Nanobody variants against cell division protein ZapA

The target is ZapA from Prevotellaceae: MADDKLHIRLHVYDAELSVNVPREDEEYYRSAAKLITDTINTYSTLFKGKKGDKDIIYMAMLDIALRYKKESARNDTAPFNDILSKLTSEIEDALK

The starting nanobody, numbered sequentially along its chain, is: EVQLVESGGGLVQPGRSLTLSCAASGFAVLDYVMTWYRQAPGKQRELVAFIFRVGSFYADSVKGRFTISRDNAKNSIYLQMNSLRPEDTALYYCAAGTFDPKRRPVIINYWGQGTQVTVSS

All structures and outcomes here come from computational predictions of the binding interface, and none is measured.

1. What happens when two neighbours in the binder's CDR2 loop change together, as R53E/V54L? Result: the mutant ranks worse than the starting design, which remains the incumbent. Binder R53 forms a salt bridge with target D63, while V54 packs against target Y43, M59, L62 and D63 and makes a backbone hydrogen bond to Y43. The mutant cannot be placed reliably. Glutamate may repel D63, or leucine may fit poorly.

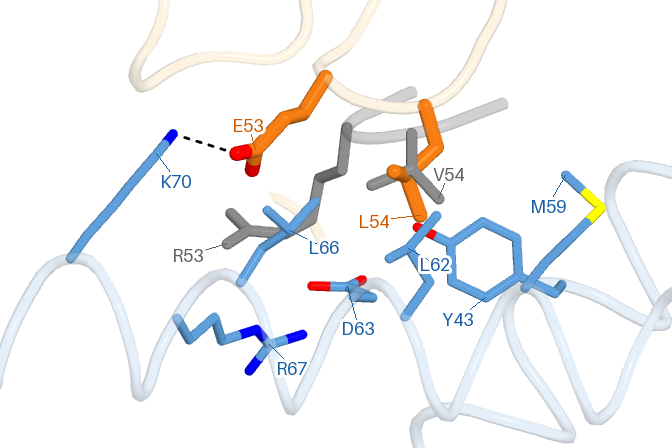
R53E/V54L near target Y43, M59, D63 and R67, with old side chains gray, new ones orange and target residues blue. These views use one predicted model apiece and draw its polar contacts as dashes; some don't hold up in repeat predictions, and the text doesn't count them.

2. How does the binder fare with V54G/P101L, which alters both CDR2 and CDR3? Result: the predicted effect is negative. Binder P101 only grazes target D38, whereas V54 is closely engaged around target Y43 and M59. No dependable pose emerges. Glycine plausibly gives up the valine's packing and loosens the loop, although the two substitutions are not separated here.

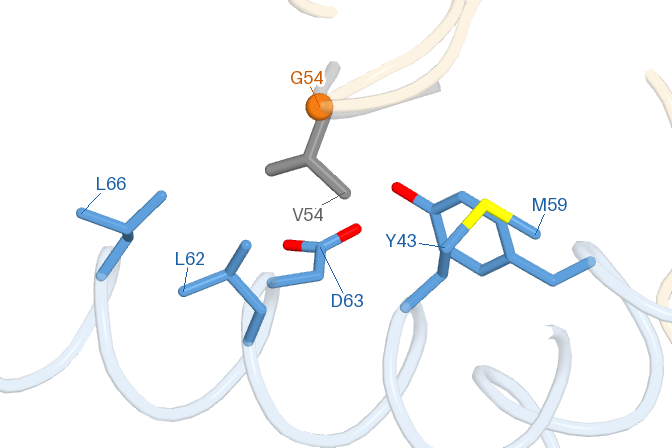
V54G laid onto the incumbent's pose, beside target Y43, M59, L62 and D63.

3. What does F50W/R53H do to CDR2? Result: the pair is predicted to be damaging. In the incumbent, F50 lies against target L46 and F47, and R53 pairs with target D63. Tryptophan may crowd that hydrophobic patch, and the shorter, mostly neutral histidine is unlikely to keep the salt bridge, but there is no trustworthy pose to check either idea.

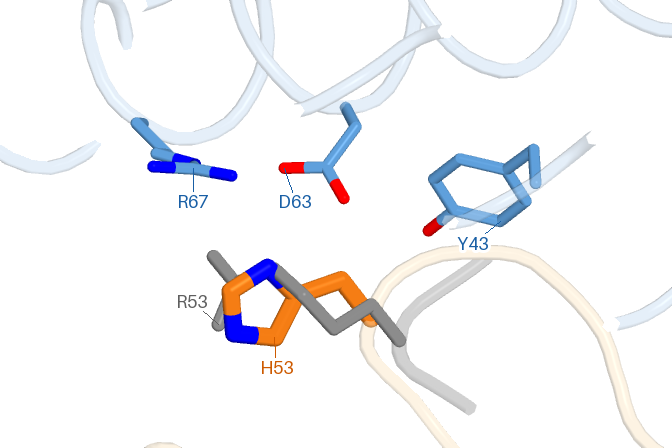
R53H with target Y43, D63 and R67.

4. Suppose an aromatic ring in CDR2 becomes an aliphatic side chain, with F52L: what follows? Result: the substitution is predicted to be tolerated, and the incumbent stays. Binder F52 touches target T42, Y43 and L46; leucine keeps Y43 and L46 and trades T42 for F47. Elsewhere, binder R53 gains target L66, while binder V33 loses target L46. These exchanges appear to balance, suggesting that hydrophobic packing here does not require a ring.

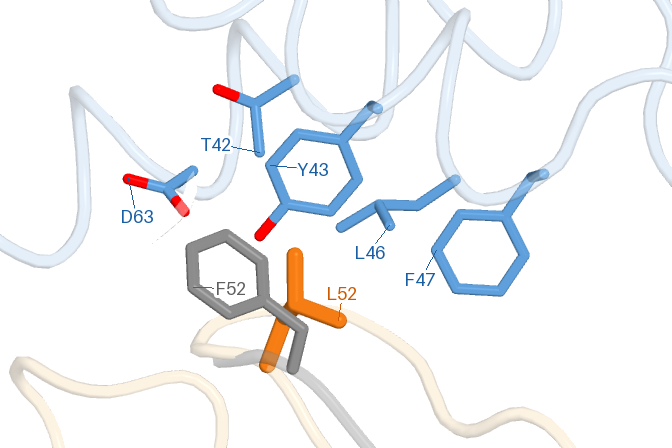
F52L among target T42, Y43, L46 and F47.

5. What comes of removing a positive charge from CDR3 with R104L? Result: the mutant ranks about the same and is not carried forward. The arginine hydrogen bonds to target T45, and the leucine packs against that same residue. Threonine offers both a hydroxyl and a methyl group, which may be why either kind of partner serves.

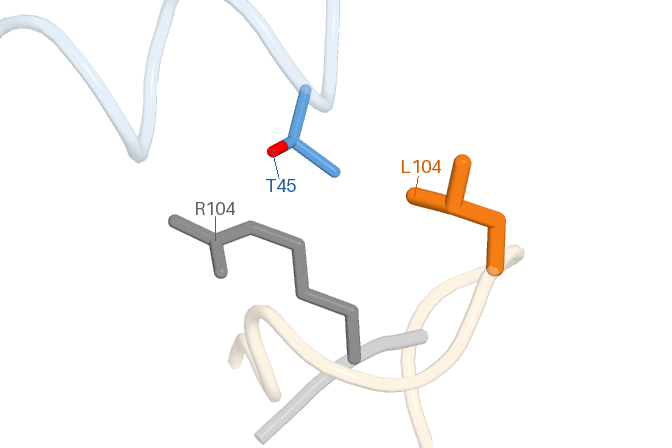
R104L beside target T45, with the old binder laid onto the new pose.

6. How does F50W behave on its own? Result: it ranks worse. The phenylalanine's packing against target L46 and F47 gives way to a complex with no reliable arrangement. This time the effect belongs to a single substitution. Tryptophan is also aromatic and hydrophobic, so its larger size or different shape is the likely difficulty.

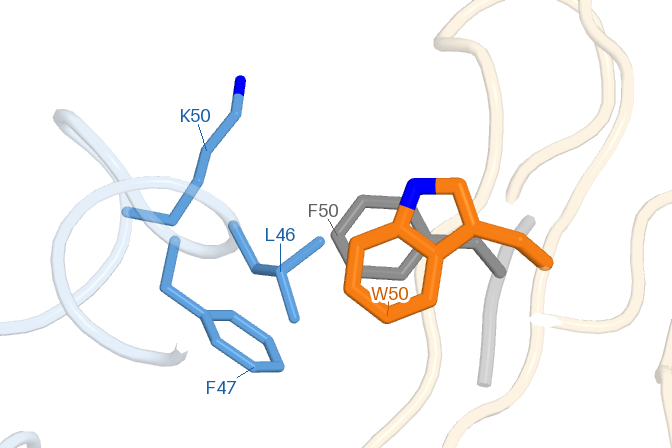
F50W with target L46, F47 and K50.

7. Where does V54N/P105L stand against the incumbent? Result: its predicted effect is negative. Binder P105, in CDR3, has no consistent contact with the target, while V54 sits among the largely nonpolar side chains of target Y43, M59 and L62. Burying an amide there could be costly. However, the mutant's placement is uncertain, and losing the proline could also alter CDR3.

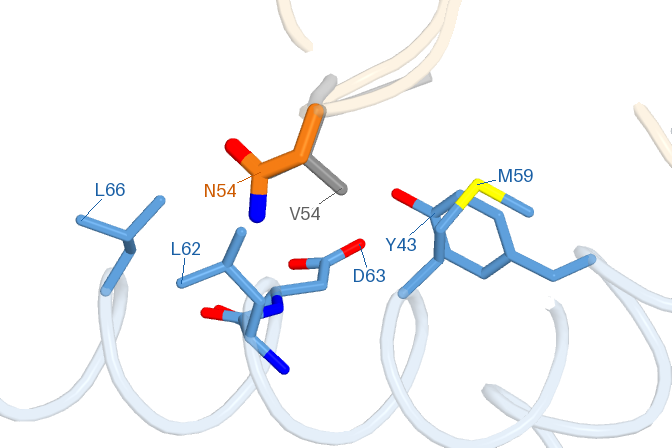
V54N overlaid on the incumbent's pose, near target Y43, M59, L62 and D63.

8. What if CDR2 takes a serine and a proline, as F50S/G55P? Result: the combination is predicted to be damaging. Serine removes the ring that meets target L46 and F47. Proline restricts the backbone where binder G55 lightly brushes target Y43, F47 and M59. Either could account for the outcome, and no convincing pose is available to distinguish them.

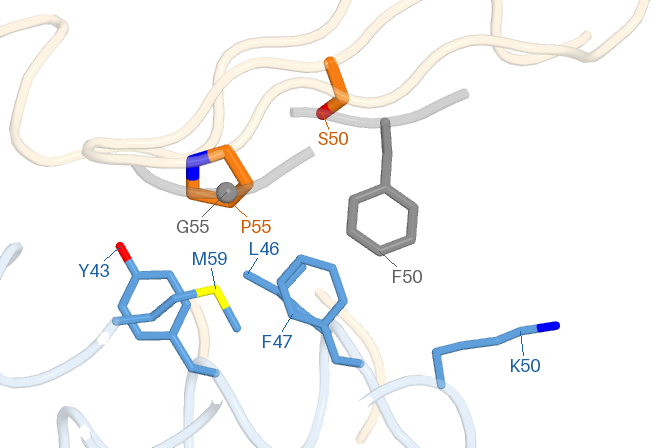
F50S/G55P with target Y43, L46, F47 and M59.

9. What is the effect of a smaller hydrophobic residue in CDR3, with F99V? Result: it is predicted to be advantageous, and this mutant becomes the incumbent. Binder F99 packs against target T42 and T45; valine keeps both and adds L46. Binder R104 also gains a backbone hydrogen bond to target T45. A reasonable inference is that the compact side chain lets CDR3 settle closer to the target helix.

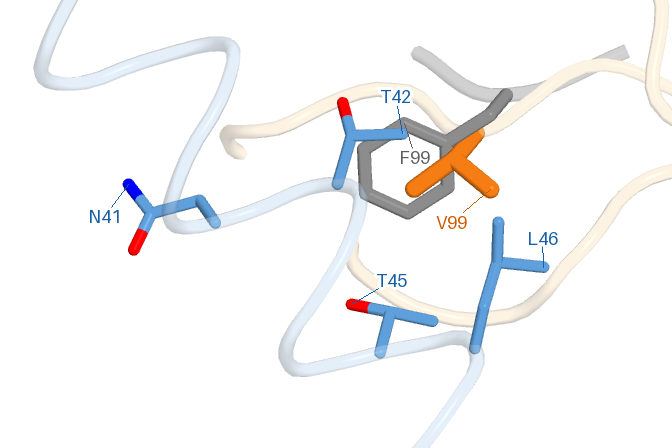
F99V against target N41, T42, T45 and L46.

10. How does the new incumbent respond to V54T/P101V? Result: the predicted effect is neutral, so neither substitution is kept. Threonine, shaped much like valine, retains the backbone hydrogen bond to target Y43 and the packing with L62 and D63, and adds hydrogen bonds to Y43 and the backbone of M59. Binder position 101 shifts from target D38 to N41. Binder F50 gains target K50, and binder S56 a backbone hydrogen bond to target K51, but binder R53 loses its packing with target R67, and binder R104 its backbone bond to target T45. Polarity at position 54 seems acceptable when the shape fits and the hydroxyl finds partners.

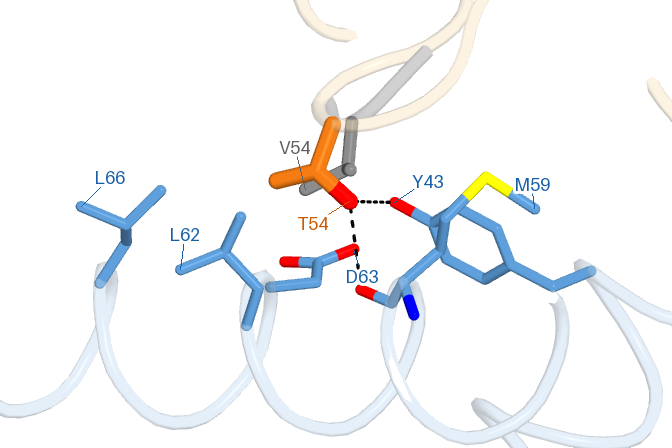
V54T among target Y43, M59, L62 and D63.

11. What happens with a ring in each of two loops, as R53W/V99H? Result: the mutant ranks far worse. Tryptophan cannot make the arginine's salt bridge to target D63, and histidine is bulkier and more polar than the valine lying against target T42, T45 and L46. With no settled pose and both sites changed, the loss cannot be apportioned.

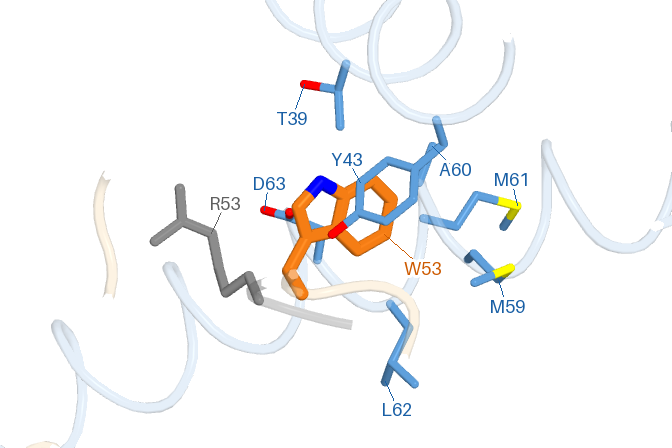
R53W laid onto the incumbent's pose, near target Y43, M59, L62 and D63.

12. And what of an aromatic side chain introduced singly, with V54F? Result: it is predicted to be severely damaging. The valine fits among target Y43, M59, L62 and D63, whereas the phenylalanine mutant has no reliable placement. The site probably lacks room for a ring, and pushing the loop outward could also break its backbone hydrogen bond to Y43.

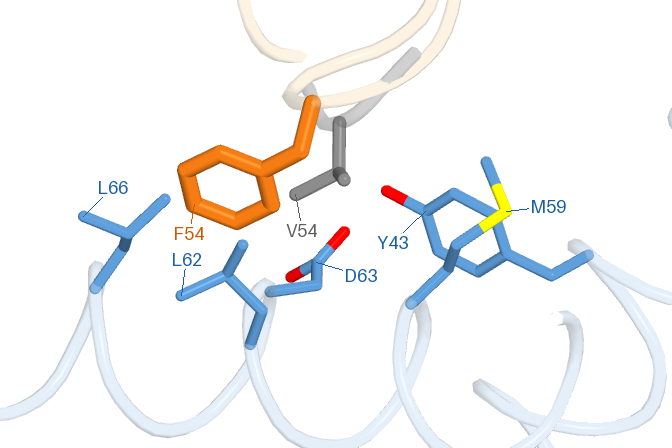
V54F superimposed on the incumbent's pose, with target Y43, M59, L62 and D63.

13. How does V29I/F52Y, spanning CDR1 and CDR2, compare? Result: it ranks about level with the incumbent, which stays. Binder position 29 makes no lasting contact with either side chain. Tyrosine at 52 meets target T42, Y43 and L46 just as phenylalanine does, so there appears to be room for its hydroxyl. Binder R104 loses its backbone hydrogen bond to target T45, with no evident net cost.

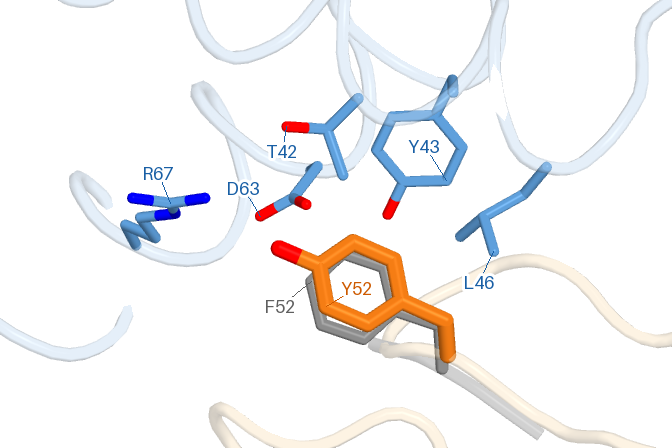
F52Y beside target T42, Y43 and L46.

14. What does Y58D/P101L bring to CDR2 and CDR3? Result: the predicted effect is positive, and both substitutions enter the incumbent. Binder P101 now rests against target D38; leucine holds that contact and extends to N41, although binder R104 loses its backbone bond to target T45. Binder position 58 has no stable contact before or after. The leucine's reach is a plausible explanation, but an indirect contribution from the aspartate cannot be excluded.

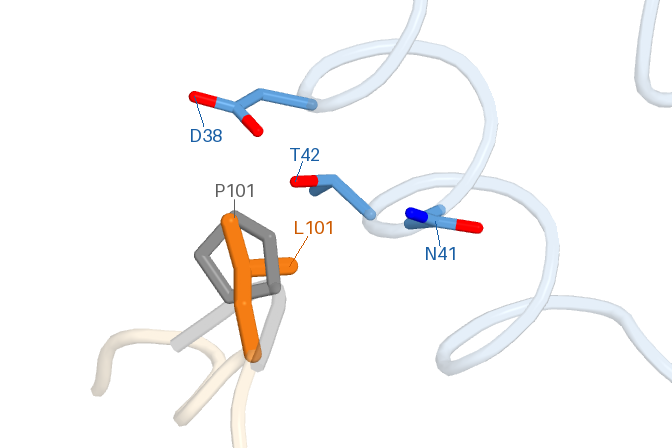
P101L with target D38, N41 and T42.

15. What if two adjacent CDR2 residues each grow by one carbon, as V54I/G55A? Result: the mutant ranks worse. Isoleucine still touches target Y43, M59 and D63, but loses L62 and the backbone hydrogen bond to Y43. Alanine packs against target Y43 and F47, where glycine only skims F47 and M59. The added bulk may shift the loop out of its close fit.

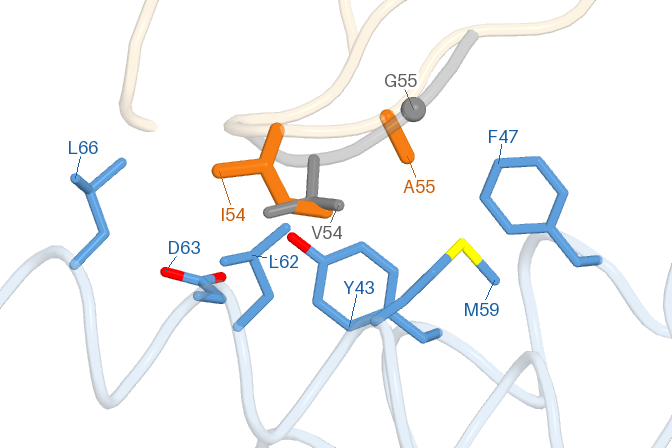
V54I/G55A among target Y43, F47, M59, L62 and D63.

16. How does F50I/V99S turn out? Result: the pair is predicted to be damaging. Isoleucine loses the phenylalanine's contacts with target L46 and F47. Serine touches and hydrogen bonds to target T42 but gives up T45 and L46. Elsewhere, binder R53 reaches target L66, binder F57 reaches target F47, and binder D60 forms a salt bridge with target K50. These gains apparently do not repay the hydrophobic packing lost around L46.

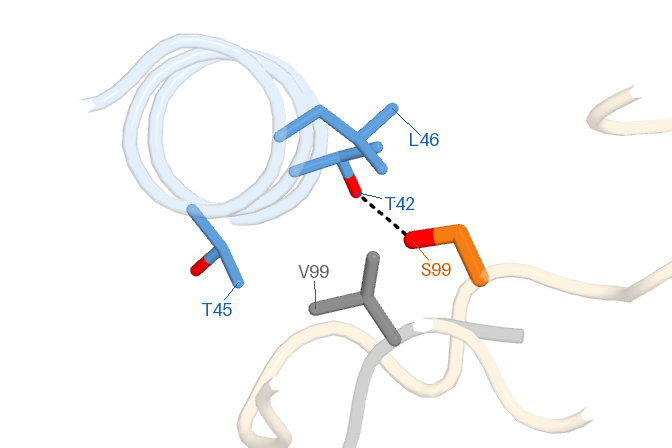
V99S with target T42, T45 and L46.

17. What happens when two substitutions already seen are paired as F52Y/G55A? Result: they are predicted to be tolerated, leaving the incumbent unchanged. Tyrosine preserves the contacts with target T42, Y43 and L46, and alanine turns glycine's faint contacts with target F47 and M59 into packing. Since alanine is accommodated here, the loss in mutant 15 more likely arises from V54I, alone or in combination with it.

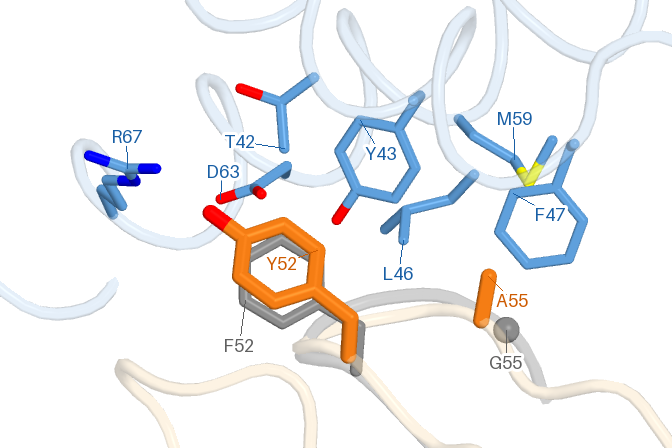
F52Y/G55A near target T42, Y43, L46, F47 and M59.

18. Where does V33I/G55W, in CDR1 and CDR2, fall in the ranking? Result: its predicted effect is strongly negative. In the incumbent, V33 touches target L46, and G55 lies at the edge of target F47 and M59. The mutant yields no credible pose. A space that admits alanine may well be too tight for tryptophan, though V33I is not tested separately.

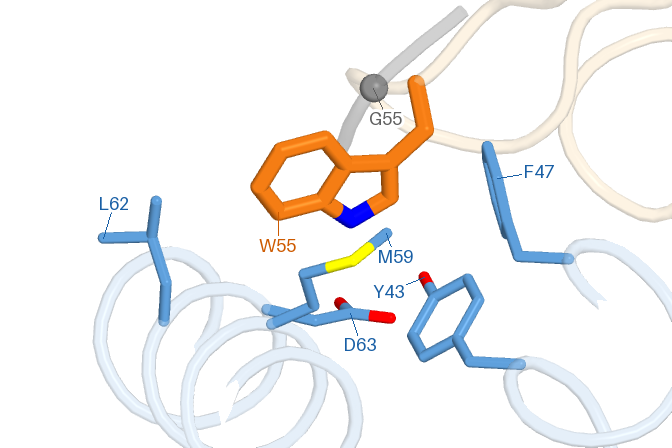
G55W with target Y43, F47, M59 and L62.

19. What does the tyrosine do alongside an acidic residue in CDR3, as F52Y/P105E? Result: the mutant ranks better and becomes the incumbent. Binder position 52 still packs against target T42, Y43 and L46, and glutamate at 105, like the proline before it, only brushes target T45. The contacts do not explain the gain. The earlier neutral mutants containing F52Y point toward P105E or the combination, but neither substitution is isolated.

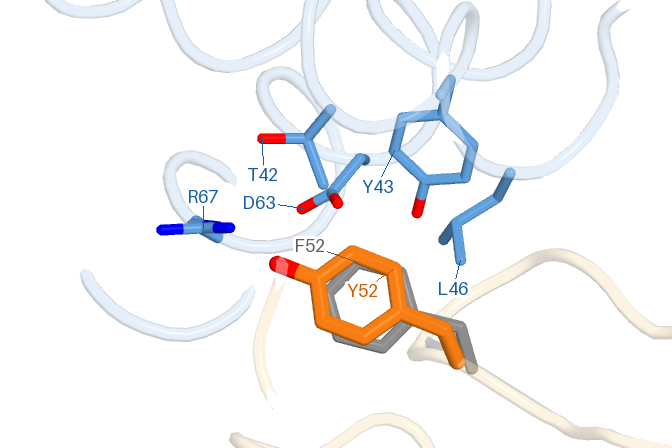
F52Y with target T42, Y43, L46, D63 and R67.

The best design overall is mutant 19, which carries F52Y/Y58D/F99V/P101L/P105E. It ranks far better than the start, and its interface is predicted with moderate confidence. Its sequence is: EVQLVESGGGLVQPGRSLTLSCAASGFAVLDYVMTWYRQAPGKQRELVAFIYRVGSFDADSVKGRFTISRDNAKNSIYLQMNSLRPEDTALYYCAAGTVDLKRREVIINYWGQGTQVTVSS

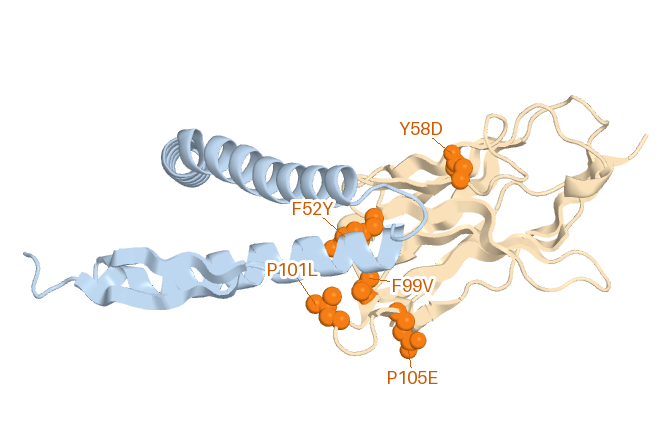
The whole final complex, with the target pale blue, the binder pale orange and the side chains that differ from the start as orange spheres.

What, then, does ZapA want from a binder? The predictions favor closely fitted hydrophobic side chains on a mostly helical surface, centred on target Y43, L46 and F47. Binder V33, F50, Y52 and V99 all converge on target L46, while binder F50 and F57 meet target K50. Phenylalanine is preferred at position 50, where every mutant carrying something else ranks worse. Position 52 is more permissive, accepting phenylalanine, tyrosine or leucine.

Further along CDR2, the predictions favor arginine at 53 for its salt bridge to target D63, despite the nearby positive charge of target R67, although its replacements are only tested alongside other substitutions. Position 54 suits a small, branched side chain that preserves the backbone hydrogen bond to target Y43: valine, or apparently threonine. Position 55 is best kept to glycine or alanine.

In CDR3, the favored residues are a compact valine at 99, against target T42, T45 and L46, and leucine at 101, against target D38 and N41. The support for binder L101, like that for D58 and E105, comes only from paired substitutions. The clearest things to avoid are tryptophan at 50 and phenylalanine at 54. Paired substitutions also argue against a bulky or rigid residue at 55, and against trading the packing around target L46 for polar contacts.